# Varying a minibinder against a Mycobacteriales phosphatase domain protein

The surface this binder covers is a short helical stretch flanked by loops. Alanines and a glutamine lie along the helix, a neighbouring loop offers a hydrophobic patch of proline, isoleucine and tryptophan, and arginines are scattered around both. It belongs to a phosphotyrosine protein phosphatase I domain-containing protein from Mycobacteriales. All structures and binding outcomes here are computational predictions, and none comes from an assay.

Target sequence: MVLRHSTTDLSGHVGRPPSADRVRNTHTEPVNILVVCTGNICRSPIAQRMLEQRSSALGLGWTVSSAGTRAMNGHDMHPESARALRALGLDPLPFASRFLTPPLIADSDLVLCLARDHRAAARQLAPIRWRTIITLREAGLDPAVSADRNAASLDIADPLGKPAAEFDRAAAEIAEAIDAAIPVISGGL

Starting binder: GLTKEEIRYINKQKGKKEKNKLTYEFFDIIDKLDPKDPKDKKEIERLIAILKARLKAIDEKYAQ

The 64-residue binder meets the target mainly through its first helix, supported by a loop and a second helix. Each candidate is made from the current lead and compared with it, beginning with the starting binder.

## T23W

The binder's Thr23, in the first helix, rests against target Ala120 and Gln124 and hydrogen-bonds to the latter. Tryptophan here is predicted to weaken binding greatly. No reliable bound arrangement emerges, perhaps because the indole cannot fit so close to the target helix. Threonine stays.

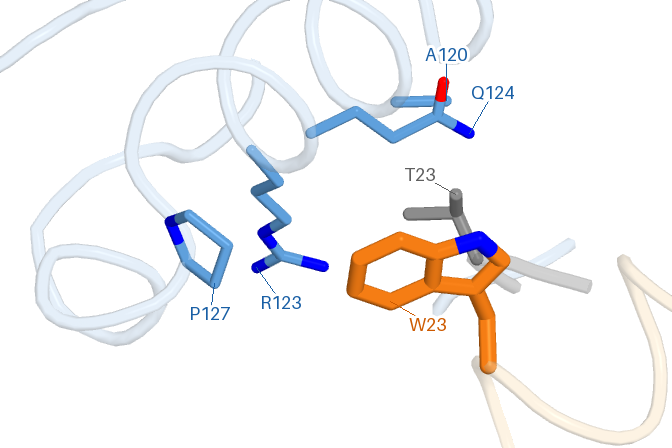
T23W beside target Ala120, Arg123, Gln124 and Pro127, with the old side chain gray, the new one orange and target residues blue. Dashes in these pictures mark polar contacts in a single prediction; the text counts only contacts that most of the models share.

## K12Y

This mutation puts tyrosine in place of the first helix's Lys12, which has no lasting contact with the target. Predicted binding is stronger, and the candidate becomes the current lead. Tyr12 lies against target Arg70 and hydrogen-bonds to it, while binder Lys16 no longer sits near that arginine. Both the new contact and reduced repulsion between positive charges probably help.

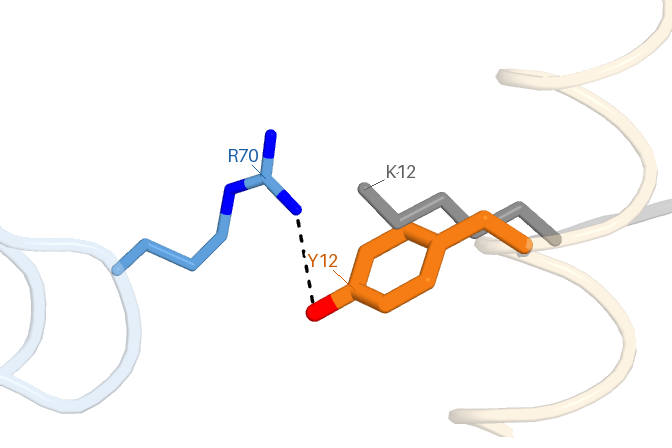
K12Y and target Arg70.

## L55I

Leu55, on the binder's second helix, touches target Gln124. With isoleucine there, predicted binding is essentially unchanged, and leucine is retained. Ile55 still reaches Gln124, suggesting that either aliphatic shape serves. Hydrogen bonds from binder Tyr12 to target Arg70 and from binder Tyr24 to the backbone of target Asp117 disappear without evident cost.

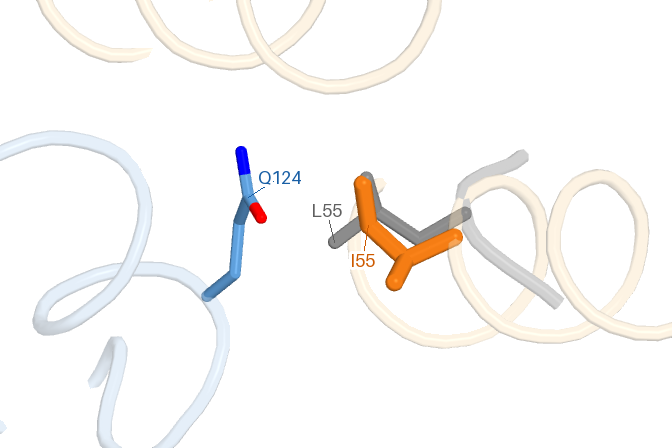
L55I next to target Gln124.

## K52Q

Glutamine replaces Lys52, a second-helix residue that leans on target Pro127. The candidate is about level by the score and is not kept. Gln52 makes the same contact, so the positive charge appears dispensable.

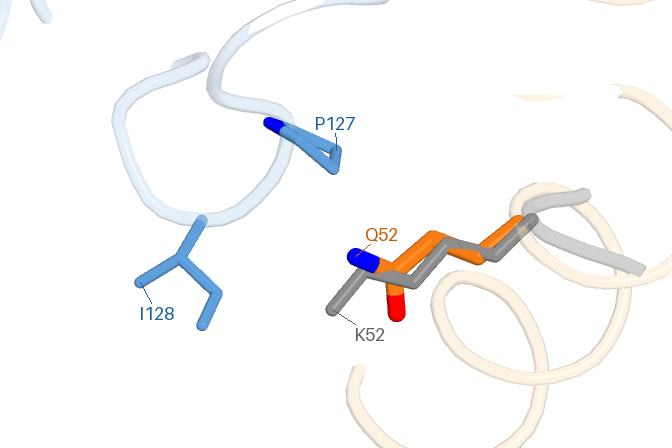
K52Q with target Pro127 and Ile128.

## F27I

The binder's Phe27, in the first helix, nestles among target Arg123, Pro127 and Trp130. When it becomes isoleucine, the modelled interface deteriorates sharply, so the current lead stands. Ile27 keeps Arg123 and Trp130 but misses Pro127. Binder Thr23 also loses target Ala120, and binder Tyr24 loses target Arg116 and the Asp117 backbone, although binder Lys16 gains a salt bridge to Asp117. In this sequence, the smaller side chain seems to unsettle its neighbours.

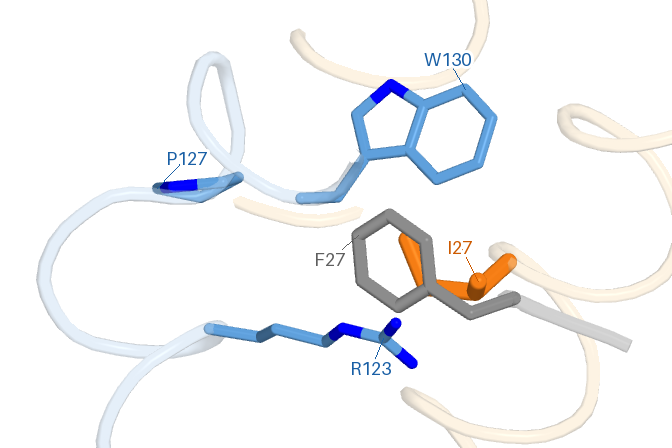
F27I among target Arg123, Pro127 and Trp130.

## I48Q

Ile48 extends from the second helix to target Pro127 and Trp130. Changing it to glutamine leaves predicted binding much weaker, and the mutation is dropped. Gln48 still touches Pro127 and hydrogen-bonds to its backbone, but it loses Trp130, and binder Lys52 comes off Pro127. A hydrogen bond is probably poor compensation for placing a polar amide on this hydrophobic patch.

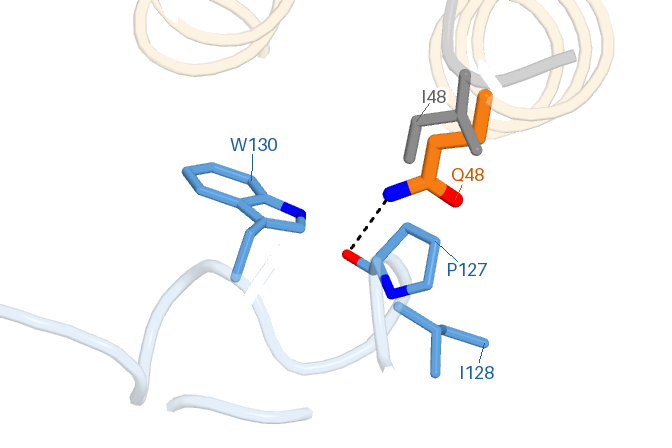
I48Q facing target Pro127, Ile128 and Trp130.

## T23M

Methionine takes the place of binder Thr23 against target Ala120 and Gln124. The candidate is far inferior by the score and is set aside. It cannot be placed on the target with confidence. Although flexible, methionine may be too long, and it has no hydroxyl to offer Gln124.

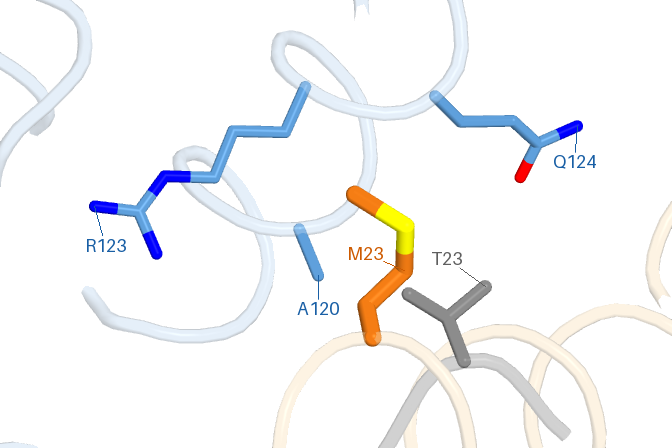
T23M near target Ala120, Arg123 and Gln124.

## T23S

Serine preserves the hydroxyl of binder Thr23 but removes a methyl group beside target Ala120 and Gln124. Predicted binding is greatly reduced, and threonine remains. Ser23 keeps the hydrogen bond to Gln124 but loses the close packing. Binder Tyr24 also loses target Ala120 and the Asp117 backbone, while binder Asp31 picks up target Trp130. The hydroxyl alone is apparently insufficient, and the methyl may help seat the helix.

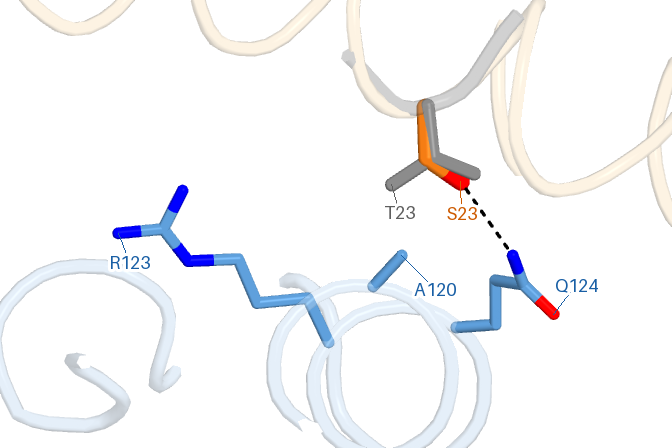
T23S with target Ala120, Arg123 and Gln124.

## T23Y+L55F

Two aromatic residues enter together: tyrosine for binder Thr23, which touches target Ala120 and Gln124, and phenylalanine for binder Leu55, which also touches Gln124. The pair is predicted to weaken binding severely and is discarded. There is no dependable model of the complex, and the two effects cannot be separated, though crowding at position 23 would agree with the tryptophan and methionine results.

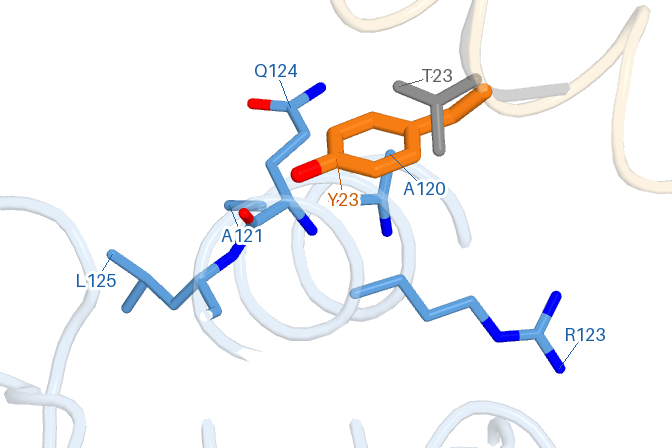
T23Y, with the variant laid onto the earlier design's pose, beside target Ala120, Ala121, Arg123, Gln124 and Leu125.

## Y24D

Tyr24, in the binder's first helix, lies against target Arg116 and Ala120 and hydrogen-bonds to the side chain and backbone of target Asp117. With aspartate substituted, the modelled interface improves, and the current lead now carries K12Y+Y24D. Asp24 exchanges those contacts for a salt bridge with target Arg119. On this arginine-rich surface, a well-placed negative charge seems worth more than the ring's broader contact.

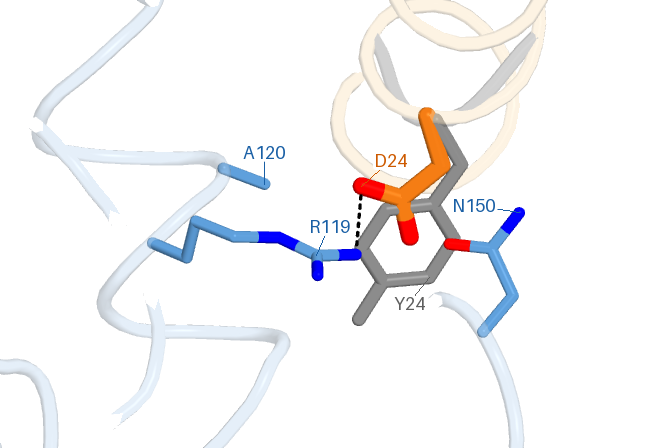
Y24D, with the old binder laid onto the new pose, near target Arg119, Ala120 and Asn150.

## I44F

Phenylalanine replaces Ile44, which meets target Trp130 from the second helix. Predicted binding is about the same, so isoleucine stays. Phe44 reaches target Ile128 as well as Trp130, and binder Asp31 gains contact with Trp130. However, binder Ile48 loses Ile128 and binder Lys52 loses target Pro127, so the ring may simply redistribute the packing.

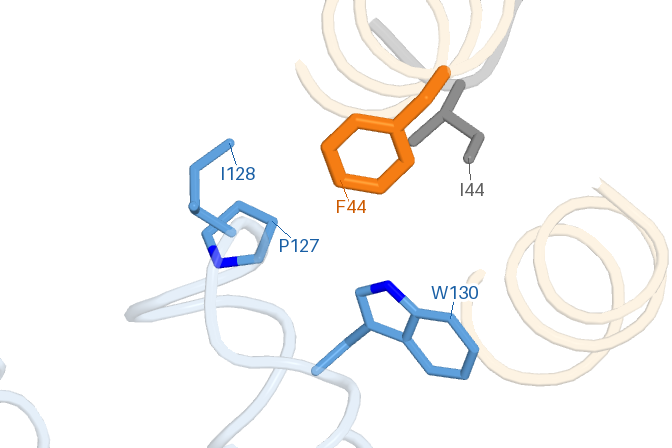
I44F beside target Pro127, Ile128 and Trp130.

## T23Q+D24L

Binder Thr23, the partner of target Ala120 and Gln124, becomes glutamine, while binder Asp24, paired with target Arg119, becomes leucine. Predicted binding is far weaker, and neither mutation is kept. The binder shifts: Gln23 touches Ala120 and hydrogen-bonds to its backbone, and Leu24 meets target Arg149 and Asn150. Binder Lys16 gains a salt bridge to target Asp117, but binder Asn20 and Tyr12 lose hydrogen bonds to target Asp117 and Arg70, respectively. The longer residue at 23, the missing charge at 24, or both could be responsible.

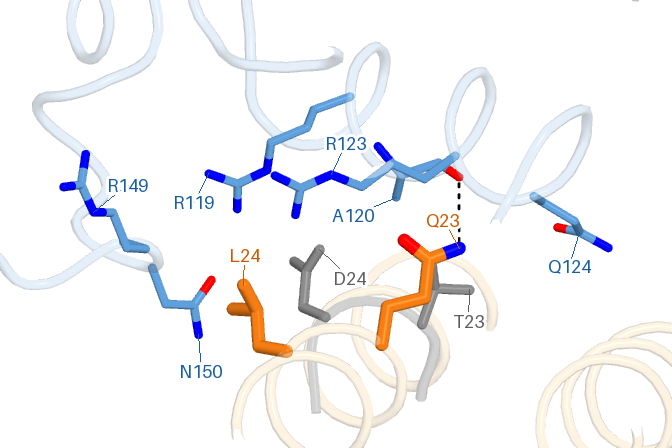
T23Q+D24L with target Arg119, Ala120, Arg123, Gln124, Arg149 and Asn150.

## Y9E+K52L

Glutamate replaces the first helix's Tyr9, which has no consistent target partner, and leucine replaces binder Lys52 against target Pro127. This candidate is superior by the score, and both mutations join the current lead. Glu9 forms a salt bridge with target Arg70, while Leu52 maintains the Pro127 contact with a wholly nonpolar side chain. Either could help, and both make the binder's net charge more negative, but neither is tested alone.

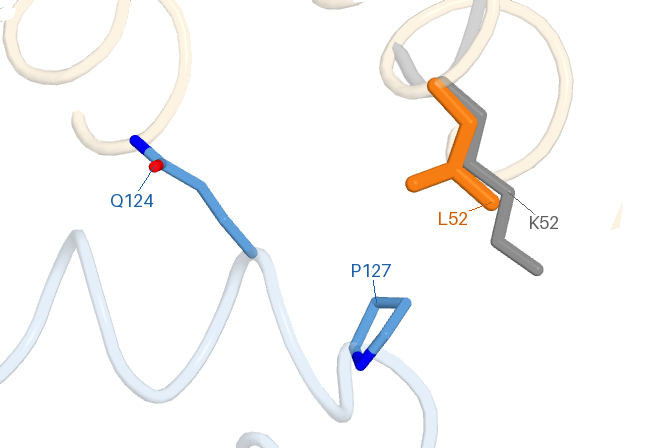
K52L near target Gln124 and Pro127.

## P35D

Pro35, in the binder's loop, rests on target Arg131. Aspartate there leaves predicted binding roughly unchanged and is not carried forward. Asp35 does form a salt bridge with Arg131, but the gain may be offset by lost packing or a more flexible loop.

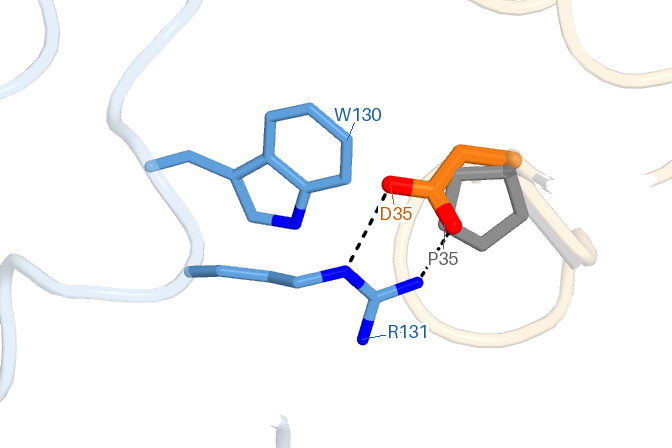
P35D with target Trp130 and Arg131.

## T23I

Isoleucine shares the branching of binder Thr23 but lacks the hydroxyl it uses beside target Ala120 and Gln124. Predicted binding is reduced, and the current lead holds. Ile23 touches Ala120 but not Gln124, and binder Lys19 and Asn20 lose their hydrogen bonds to that glutamine too. Together with the serine result, this suggests that the position needs both compact packing and a hydroxyl.

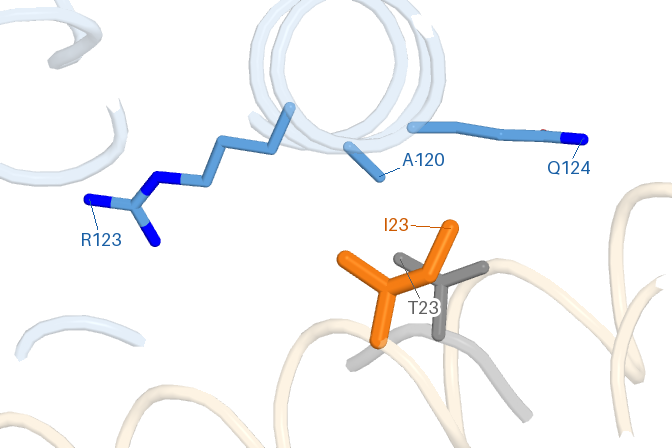
T23I beside target Ala120, Arg123 and Gln124.

## F27V

Valine replaces binder Phe27 amid target Arg123, Pro127 and Trp130. The candidate is comparable by the score, and phenylalanine is retained. Like isoleucine earlier, Val27 loses Pro127, and binder Lys16 pairs with target Asp117. This time, however, binder Thr23 keeps its packing, and target Arg131 gains a salt bridge from binder Asp31 and a backbone hydrogen bond from binder Leu33. These may compensate for the ring. Because the lead has changed since F27I, the contrast could reflect either the side chain or the surrounding sequence.

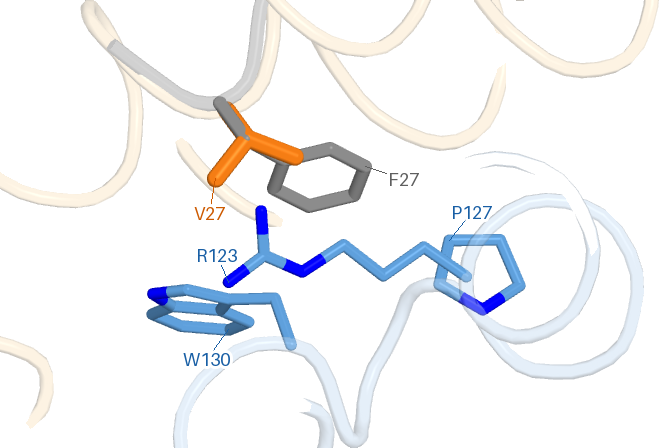
F27V among target Arg123, Pro127 and Trp130.

## I44V

Binder Ile44, which contacts target Trp130, is shortened to valine. Predicted binding is effectively unchanged, and the mutation is not adopted. Val44 makes no persistent target contact, suggesting that this position contributes little.

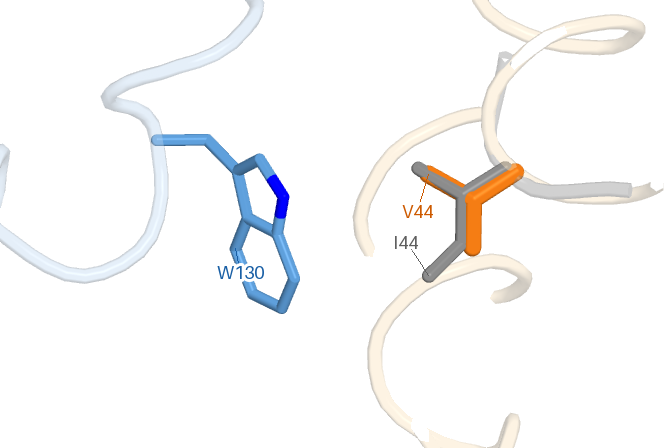
I44V and target Trp130.

## Y9E+K12Y+Y24D+K52L

The best design overall carries these four mutations. Its predicted binding is far stronger than that of the start, and its interface is modelled with confidence.

Final binder: GLTKEEIREINYQKGKKEKNKLTDEFFDIIDKLDPKDPKDKKEIERLIAILLARLKAIDEKYAQ

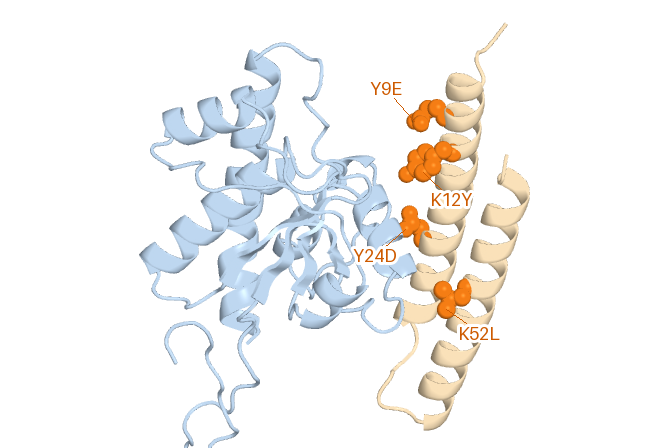
The whole final complex, with the target pale blue, the binder pale orange and side chains that differ from the start as orange spheres.

## What this target wants from a binder

The predictions most clearly favor threonine at binder position 23, fitted against target Ala120 and hydrogen-bonded to target Gln124, with binder Lys19 and Asn20 bonding to the same glutamine. Every candidate that replaces it fares worse.

Over target Pro127, Ile128 and Trp130, they favor hydrophobic side chains, especially binder Ile48. Phenylalanine is the safest choice at binder position 27, although valine is tolerated in one setting. Binder positions 44, 52 and 55 are more forgiving.

Around this core, the favored designs give the target's arginines partners: binder Asp24 for Arg119 and binder Tyr12 for Arg70, along with binder Glu9, whose benefit is seen only together with Leu52. A further salt bridge to target Arg131 from position 35 brings no clear gain. Above all, the predictions argue against enlarging position 23, removing its methyl or hydroxyl, or placing a polar amide at position 48.